# Fitting a nanobody to a baseplate protein

A methionine sits in a short loop of the target, between two strands, with a cysteine on one side and an arginine on the other. That loop, the strands and a nearby helix form the site considered here on the T4 bacteriophage base plate protein from Terriglobus, whose sequence may represent just one domain.

Target sequence: MRSLEGERLLLAWEDAAASDPVRRPLWLLSHAMPGTSAEALEDVSLVRRNRLLLQLYASTFGPELQGFSTCMRCSAAMEFRSEVEGLLSVLPDRAEEDEIAVGEKDAVRVLEITTRMVLHALQAEAVADRERILLLSCIAGGSDPRGAFDESSVSESALAALQTAVAARNADAEMSCTLECAECGELNRVDFDPAHFVWLAIRHRVSVLLGDVHEIARAYGWGERSILRMSEVRREAYLKHIVGAGATA

The binder is a nanobody of 121 residues.

Starting design: QVQLQESGGGVVGPGGSLRLACAFSGRIDDLDLIAWFRQTPGEERDFVAAIRWSSGDTSYGDFVEGRFTITRDNAKNTVNLQMNFLKPEDTADYYCAAINSNYVERPETYWGQGTQVTVSS

Backbone model:
């Protein structure tokens, strides 16, 4: 996992910003994983995608997640801090499929949701149709119907059992935490979405980088490309000189 | 920046009902919480209700006592406050607030202009 720095950060941000929100995290990952395309990542499960996004965060921002939410009772800011390794330790690192018996002699494969499955389901207009498409995609190899699961071939009770198994298999893709407000003691449940969290962190880092490029270019007259090719340490060193000396025309 | 517009205020008799709406737009990707506050002249703002945008979880001020309900409509980017069994002490300016968090910086609060609710005898 390569850090997103300099020009690589800007290219990742530009590709992700131009993409739909569902594919956005894959574009970020593709720039951090040499030889891996955003399209190839569509077949990675959401659970594994979330692991990769946490690794991207650690490589780019450091080993500690830090963020804010707001108490629903008193409106105080709630800061949270967590080690990326701690978050990774509670995410499963298992095979992306499981085999579940249906009836006496039949078995189907129960798969984890992928981005490709989500994209396919979103083509349907009704929410119920999207949910059904996602369910069926997680049985017998996903959206490709070759050897596909025929839901009409099983009882309603067997279908309900499969729905439960698919939900259980994919539960780890949904992350949340409970934060206690230091001001009033209220327990706040906050959903944690690595795709959203990483995107906001990248967007903020881009804003900082572009500001740094602006200041360096204004002070020294160097081109953007030359400035972006510098290490973060070197850019920071020049910025300290600019601030300490006061900008002079 | 989040832009907010309240509506639905007015005059009602005791025991009556009103439905306030807050429409918001702009930079909503960072949205964490939508809340309602109320203020009478010369007093501090009181917390009325909140809804966490991601989960739909809700919270209410103690004085609400089950009389108000906050709901969201993600498709319309609106939050509604249904106020039932209104009392004269509910008379106030009601403000919608959007509270953003970008997980990197402390939350920012954006306020609407307010809508007047008057409960008259």
């Amino acid at each position: 996992m390569r850090s997103l720095e300099g020009e690589r950060l800007l290219l990742a941000w530009e590709d992700a910003a131009a993409s739909d929100p569902v594919r956005r995290p894959l574009w970020l990952l593709s720039h951090a994983m040499p030889g891996t395309s955003a399209e190839a990542l569509e077949d990675v499960s959401l659970v594994r995608r979330n692991r990769l996004l946490l690794q991207l965060y650690a490589s780019t921002f450091g080993p500690e997640l830090q963020g804010f939410s707001t108490c629903m009772r008193c409106s105080a800011a709630m800061e949270f801090r967590s080690e990326v390794e701690g978050l990774l330790s509670v995410l499963p690192d298992r095979a992306e499929e499981d085999e579940i018996a249906v009836g006496e002699k039949d078995a189907v494969r129960v798969l984890e949701i992928t981005t490709r499955m989500v994209l396919h389901a979103l083509q349907a207009e009704a929410v119920a149709d999207r949910e059904r498409i996602l369910l069926l995609s997680c049985i017998a190899g996903g959206s490709d119907p070759r050897g596909a699961f025929d839901e009409s071939s099983v009882s309603e009770s067997a279908l309900a059992a499969l729905q439960t198994a698919v939900a259980a298999r994919n539960a780890d893709a949904e992350m949340s935490c409970t934060l206690e407000c230091a001001e009033c003691g209220e327990l706040n449940r906050v959903d944690f979405d690595p795709a959203h969290f990483v995107w906001l962190a990248i967007r903020h880092r881009v804003s900082v980088l572009l500001g740094d490029v602006h200041e360096i270019a204004r002070a020294y007259g160097w081109g953007e490309r030359s400035i972006l090719r510098m290490s973060e340490v070197r850019r920071e060193a020049y910025l300290k000189h600019i601030v300490g000396a006061g900008a002079t025309a | 920046q989040v832009q907010l517009q309240e509506s639905g205020g007015g005059v009602v008799g005791p025991g009556g009902s009103l439905r306030l709406a807050c429409a918001f737009s702009g930079r909503i990707d960072d949205l964490d919480l939508i809340a309602w506050f109320r203020q009478t002249p010369g007093e501090e703002r009181d917390f009325v209700a909140a809804i966490r945008w991601s989960s739909g979880d809700t919270s209410y001020g103690d004085f609400v006592e089950g009389r108000f309900t906050i709901t969201r409509d993600n498709a319309k980017n609106t939050v509604n406050l249904q106020m039932n069994f209104l009392k004269p002490e509910d008379t106030a300016d009601y403000y919608c607030a959007a509270i953003n968090s970008n997980y990197v910086e402390r939350p920012e609060t954006y306020w609407g202009q307010g809508t007047q609710v008057t409960v008259s005898s």

All structures and binding effects here come from a computer model that scores the interface, and none is measured. Residues are numbered sequentially along each chain, without an antibody numbering scheme. Each round makes substitutions in the running best, initially the starting design, and is compared with it.

## Around the target's methionine loop

In CDR2, the binder's Arg52 hydrogen-bonds to the target's Ser69 and Asn188 and the backbone of Thr70 and Arg189, while resting on Met72. The binder's Ser59 also touches Met72 and bonds to its backbone. What do Arg52Leu and Ser59His do together?

Predicted affinity decreases sharply, and the model finds no reliable binding arrangement. Leucine cannot supply arginine's hydrogen bonds, and histidine may crowd the loop, but their effects cannot be separated.

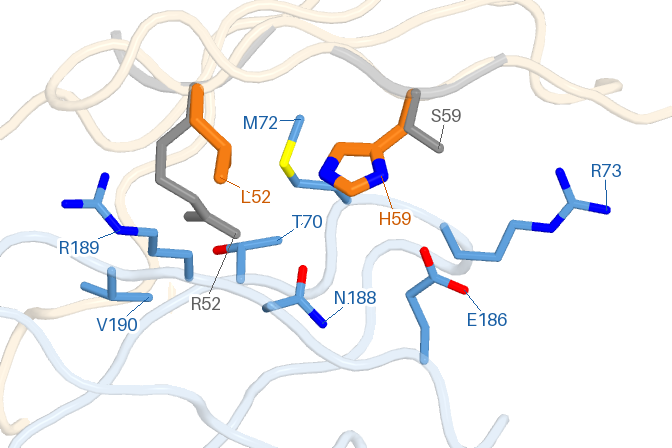
Arg52Leu and Ser59His, overlaid on the earlier pose near the target's Met72 and Asn188, with old side chains gray, new ones orange and target residues blue. Dashes in these pictures mark polar contacts in a single prediction; a bond that most other predictions lack is treated as absent in the text.

The binder's Asp30, in CDR1, forms a salt bridge with the target's Arg203, and its Pro107, in CDR3, lies against Phe68 and Ala77. How does Asp30Lys with Pro107Ala fare?

The pair is predicted to be very harmful and yields no dependable structure. Lysine would put a positive charge beside the target's arginine, a plausible cause, though the alanine may contribute.

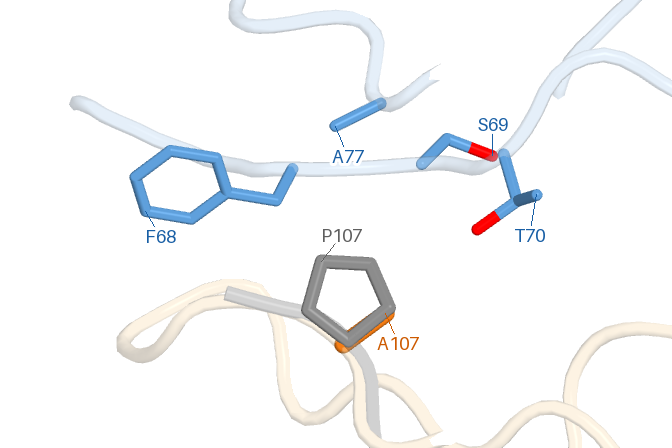
Pro107Ala beside the target's Phe68 and Ala77.

The binder's Asp32, in CDR1, hydrogen-bonds to the target's Ser69 and Thr70, while its Ser55, in CDR2, only grazes Arg189 and Asp191. What follows from Asp32Ser and Ser55Pro?

This variant is predicted to bind far worse, and its placement is uncertain. Serine may be too short to replace the carboxylate, or proline may distort CDR2.

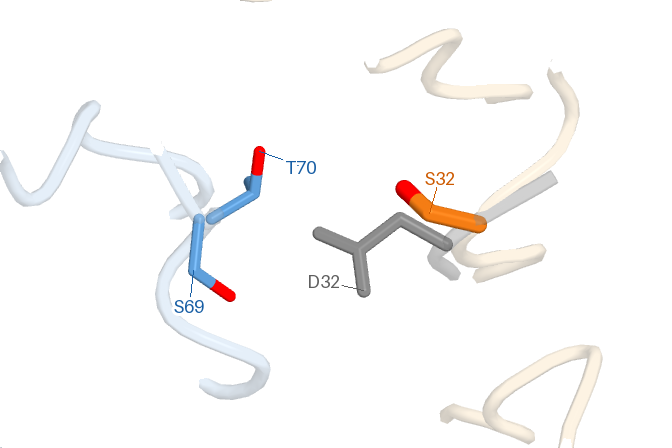
Asp32Ser beside the target's Ser69 and Thr70.

What about Arg52Met alone, at the binder position that bonds to both target strands and touches Met72?

It is strongly deleterious in the prediction, with no trustworthy pose. Methionine keeps much of arginine's length but lacks its hydrogen-bond donors, suggesting that the polar tip matters.

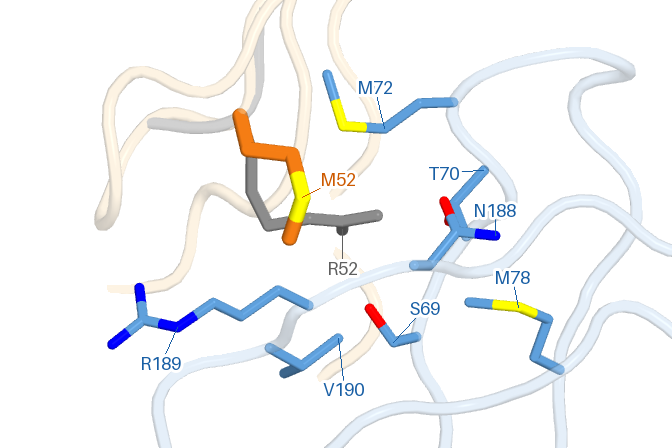
Arg52Met, overlaid on the earlier pose near the target's Ser69, Met72 and Asn188.

## The helix and the neighboring strand

In CDR1, the binder's Asp29 pairs with the target's Arg203 and bonds through its backbone to His196, and its Leu33 covers Thr70 and Met72. What is the effect of Asp29Asn with Leu33Ile?

Predicted affinity decreases, and the model cannot place the binder with confidence. Both substitutions preserve size, so the lost charge or the altered branching could be responsible.

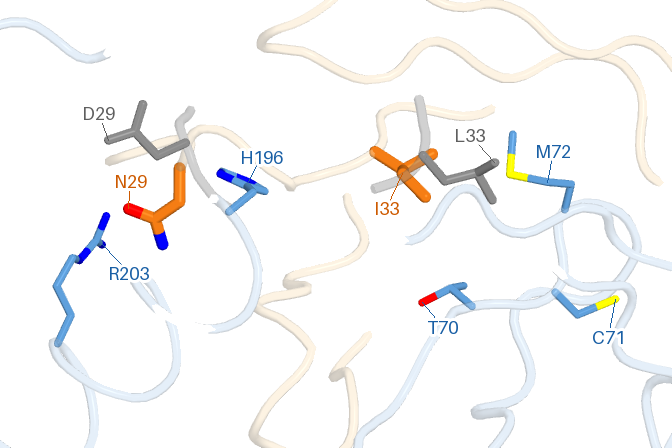
Asp29Asn and Leu33Ile near the target's Thr70, Met72, His196 and Arg203.

The binder's Tyr103, in CDR3, nestles against the target's Phe80, Phe197 and Leu200. How does Tyr103Lys compare?

It is far inferior by the score and gives no convincing complex. These hydrophobic neighbors probably suit a broad ring better than a flexible, charged chain.

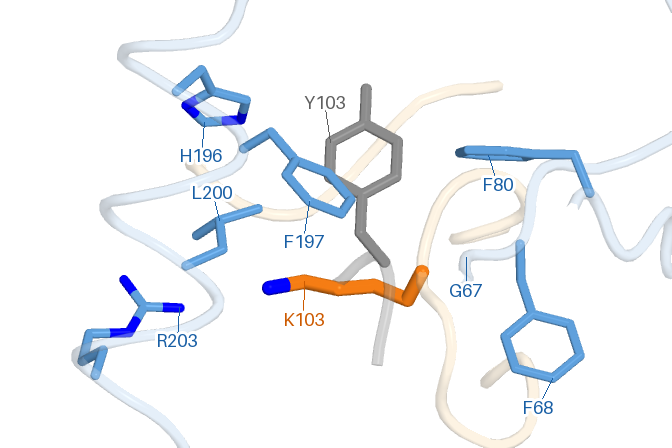
Tyr103Lys, overlaid on the earlier pose near the target's Phe80, Phe197 and Leu200.

The binder's Glu105, also in CDR3, touches and hydrogen-bonds to the target's His204. What happens when Glu105Met accompanies Arg52Leu, at the position spanning the strands?

The combination is predicted to bind much worse, again without a settled pose. Losing the arginine could account for this, so little is learned about position 105.

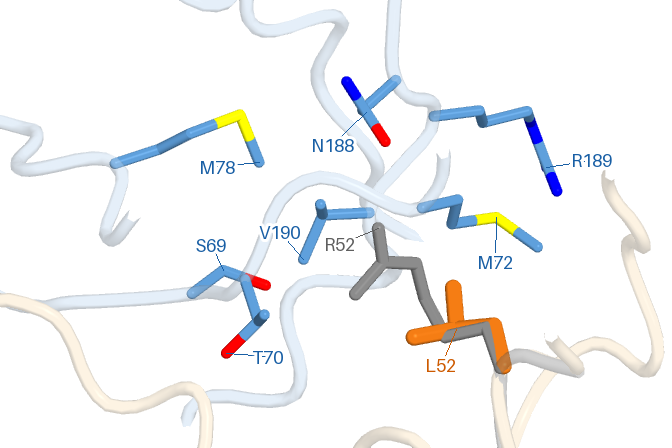
Arg52Leu, overlaid on the earlier pose near the target's Ser69, Met72 and Asn188.

What does Asp32Glu do, lengthening the binder side chain that bonds to the target's Ser69 and Thr70?

It is predicted to be neutral, and the starting design remains the running best. Glutamate keeps those bonds and adds packing against both residues. Elsewhere, the binder's Phe37, Phe47 and Ala50 gain contact with the methionine loop, but its Arg52 loses bonds to Ser69 and Asn188, and Asp29 its bond to His196. Gains and losses may cancel.

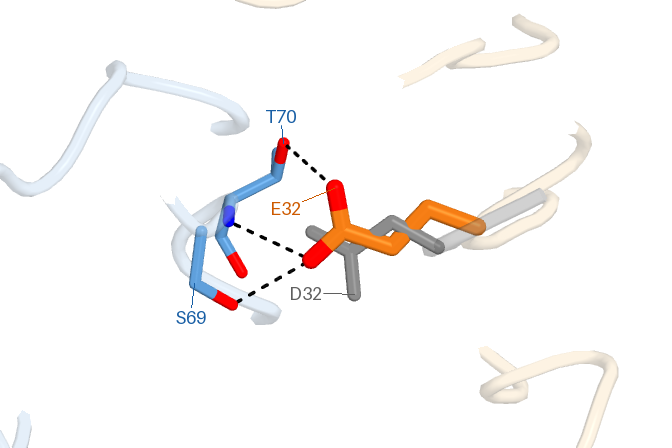
Asp32Glu beside the target's Ser69 and Thr70.

And what of Glu105Leu alone, at the binder's contact with the target's His204?

The substitution is predicted to be harmless, but offers no gain and is not kept. Leucine still leans on the histidine, so the missing hydrogen bond seems dispensable.

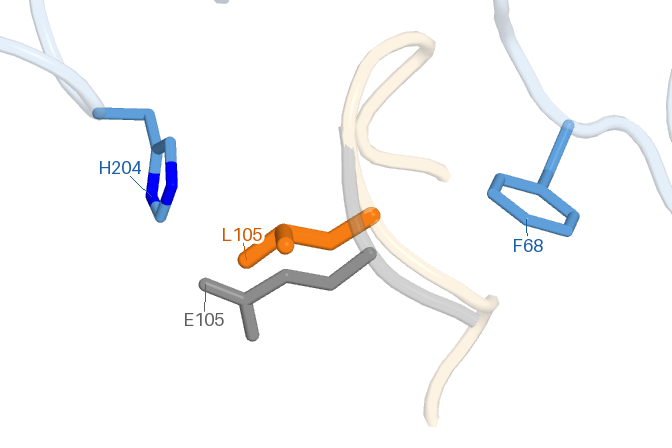
Glu105Leu near the target's Phe68 and His204.

## Phe68 and the target strands

The binder's Asn102, in CDR3, just brushes the target's Leu200. What comes of removing its side chain with Asn102Gly?

Predicted affinity increases, and this becomes the running best. Gly102 forms a backbone-to-backbone hydrogen bond with the target's Phe68, while the binder's Ser101 loses its bond there. The binder's Asp30 now reaches Leu200, and its Tyr103 reaches Tyr57. Glycine's flexibility probably lets the loop settle against the strand.

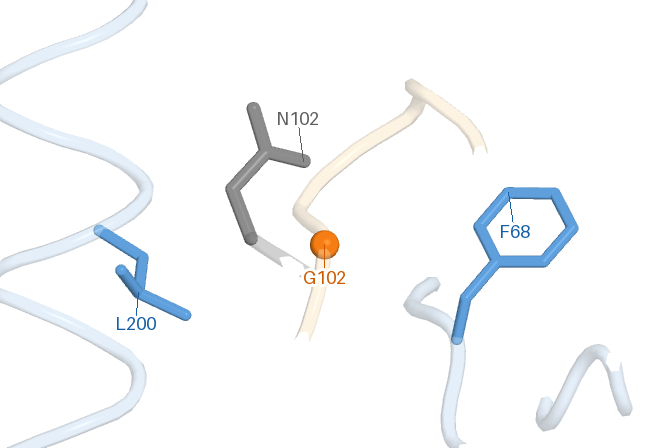
Asn102Gly near the target's Phe68 and Leu200.

In this design, the binder's Arg52 still touches the target's Met72 and bonds to Ser69, Thr70 and Asn188. How does Arg52Tyr perform?

It is predicted to be severely harmful, leaving no credible pose. A rigid ring with one hydroxyl presumably cannot reproduce arginine's spread of hydrogen bonds, any more than leucine or methionine can.

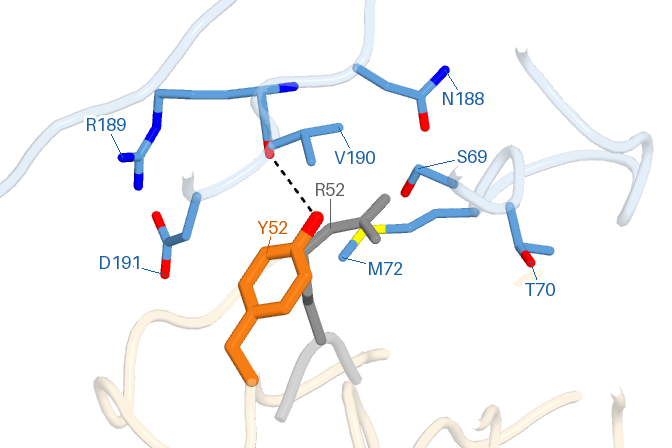
Arg52Tyr among the target's Ser69, Thr70, Met72 and Asn188.

The binder's Arg106, in CDR3, lies along the target's Phe68. What does Arg106Trp bring?

The variant is inferior by the score. Tryptophan touches both Phe68 and Ala77, and new hydrogen bonds appear elsewhere, yet the binder's Asp29 loses a salt bridge to the target's Arg24 and its Asp30 leaves Leu200. The bulky ring may shift the fit at CDR1's expense.

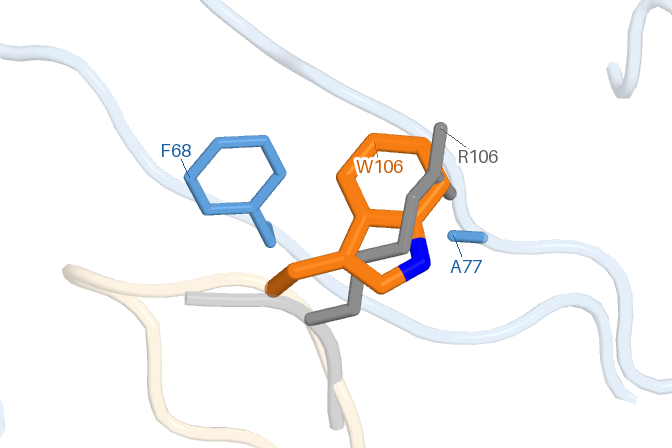
Arg106Trp beside the target's Phe68 and Ala77.

## Where CDR3 meets the helices and strands

The binder's Tyr103 now contacts the target's Tyr57, Phe197, Ala201 and His204. What happens when Tyr103Phe removes its hydroxyl?

The design is predicted to bind worse. Phenylalanine sits differently, against Phe80, Val190, Phe197 and Leu200, with a backbone bond to Phe68. The hydroxyl may favor the position near Tyr57, although the contacts alone do not explain the decline.

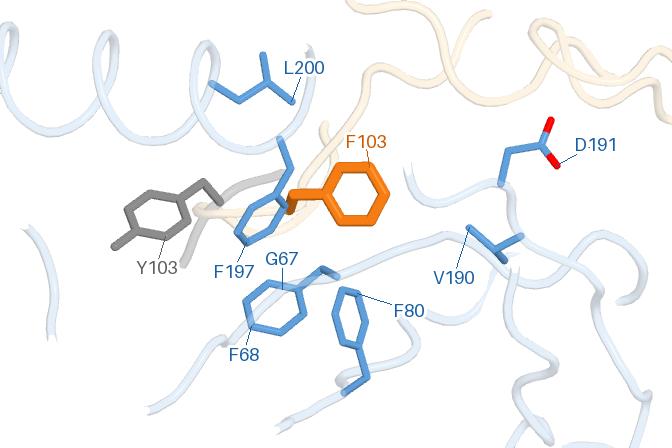
Tyr103Phe among the target's Phe68, Phe80, Val190, Phe197 and Leu200.

The binder's Ser55 skims the target's Arg189 and Asp191, and its Pro107 rests on Phe68. How do Ser55Tyr and Pro107Ile fare together?

They are predicted to be neutral and are not carried forward. Tyrosine hardly meets Asp191, while isoleucine contacts Phe68, Ser69 and Ala77. The pose shifts, giving the binder's Asp30 a bond to His196 but costing Asp29 its salt bridge with Arg24, perhaps an even trade.

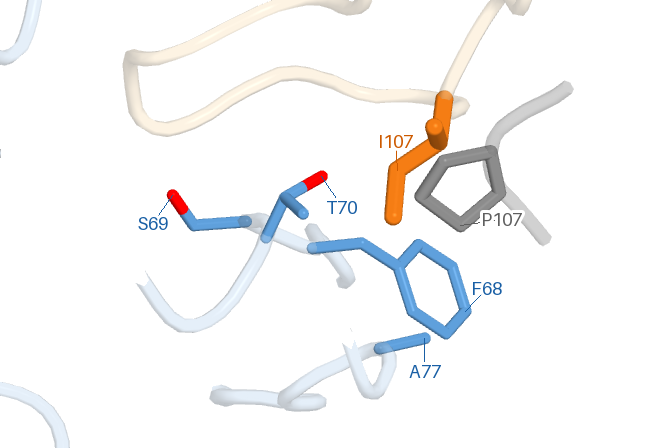
Pro107Ile near the target's Phe68, Ser69 and Ala77.

With the binder's Tyr103 against the target's helices and its Glu105 only lightly touching Phe68 and His204, what do Tyr103Asn and Glu105Ser do?

Predicted affinity decreases greatly. Asparagine contacts Phe197 and Leu200, serine scarcely reaches Phe68, and the binder's Asp29 loses its bridge to Arg24. The missing ring is the likelier cause, since position 105 tolerates leucine, but neither substitution is isolated.

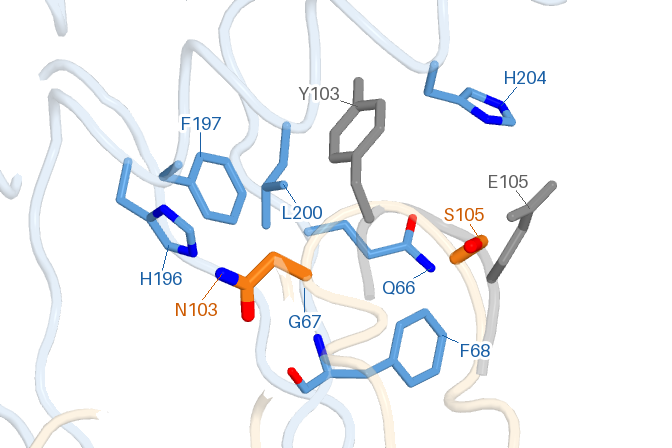
Tyr103Asn and Glu105Ser near the target's Phe68, Phe197, Leu200 and His204.

The binder's Ser59 touches the target's Met72 and bonds to its backbone, while its Pro107 sits on Phe68. What results from Ser59Gly with Pro107Glu?

The pair is predicted to be beneficial and becomes the running best. Gly59 only grazes Met72, Glu107 only grazes Leu200, and the binder's Tyr103 leaves Phe197. However, the binder's framework residues Phe37 and Phe47 gain contacts, the first with Ser75 and the second with Met72 and Cys74. The substitutions may let the framework move closer, though neither can be credited alone.

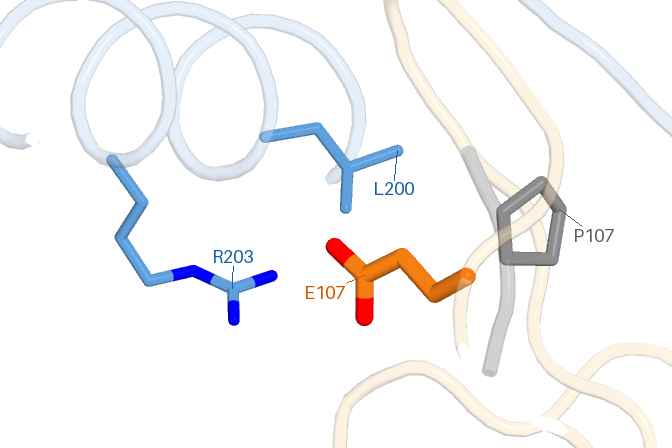
Pro107Glu near the target's Leu200 and Arg203, with the old binder overlaid on the new pose.

## The whole interface

The best design overall carries Ser59Gly, Asn102Gly and Pro107Glu. It is predicted to bind far better than the starting design, with moderate confidence in the modelled interface.

Final design: QVQLQESGGGVVGPGGSLRLACAFSGRIDDLDLIAWFRQTPGEERDFVAAIRWSSGDTGYGDFVEGRFTITRDNAKNTVNLQMNFLKPEDTADYYCAAINSGYVEREETYWGQGTQVTVSS

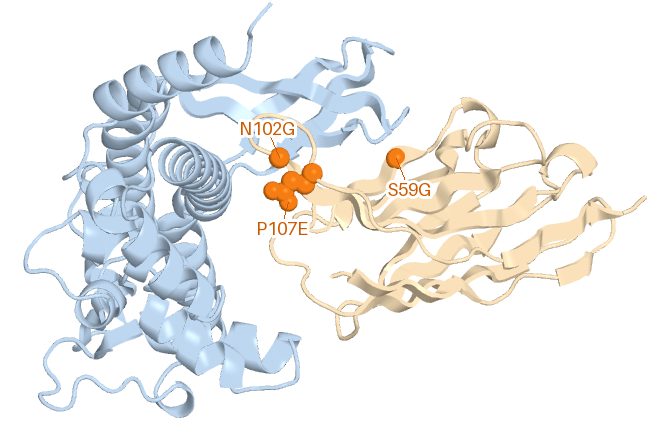
The final complex, with the target pale blue, the binder pale orange and side chains that differ from the start as orange spheres.

The predictions favor arginine at binder position 52, bonding to both target strands beside Met72, and tyrosine at 103, fitted among Tyr57, Leu200, Ala201 and His204. They favor glycine at 102, whose backbone meets the target's Phe68. Glycine at 59 and glutamate at 107 are favored as a pair, with the binder's Phe37 and Phe47 against the methionine loop and the adjoining Ser75.

In CDR1, either acidic residue suits position 32. Keeping the binder's Asp29 and Asp30 facing the target's Arg24 and Arg203, and its Leu33 over Thr70 and Met72, also looks prudent, though that evidence comes from paired substitutions. Position 105 appears more forgiving. The predictions argue against replacing the binder's Arg52 or Tyr103, against tryptophan at 106, and against assuming that added contacts mean tighter binding.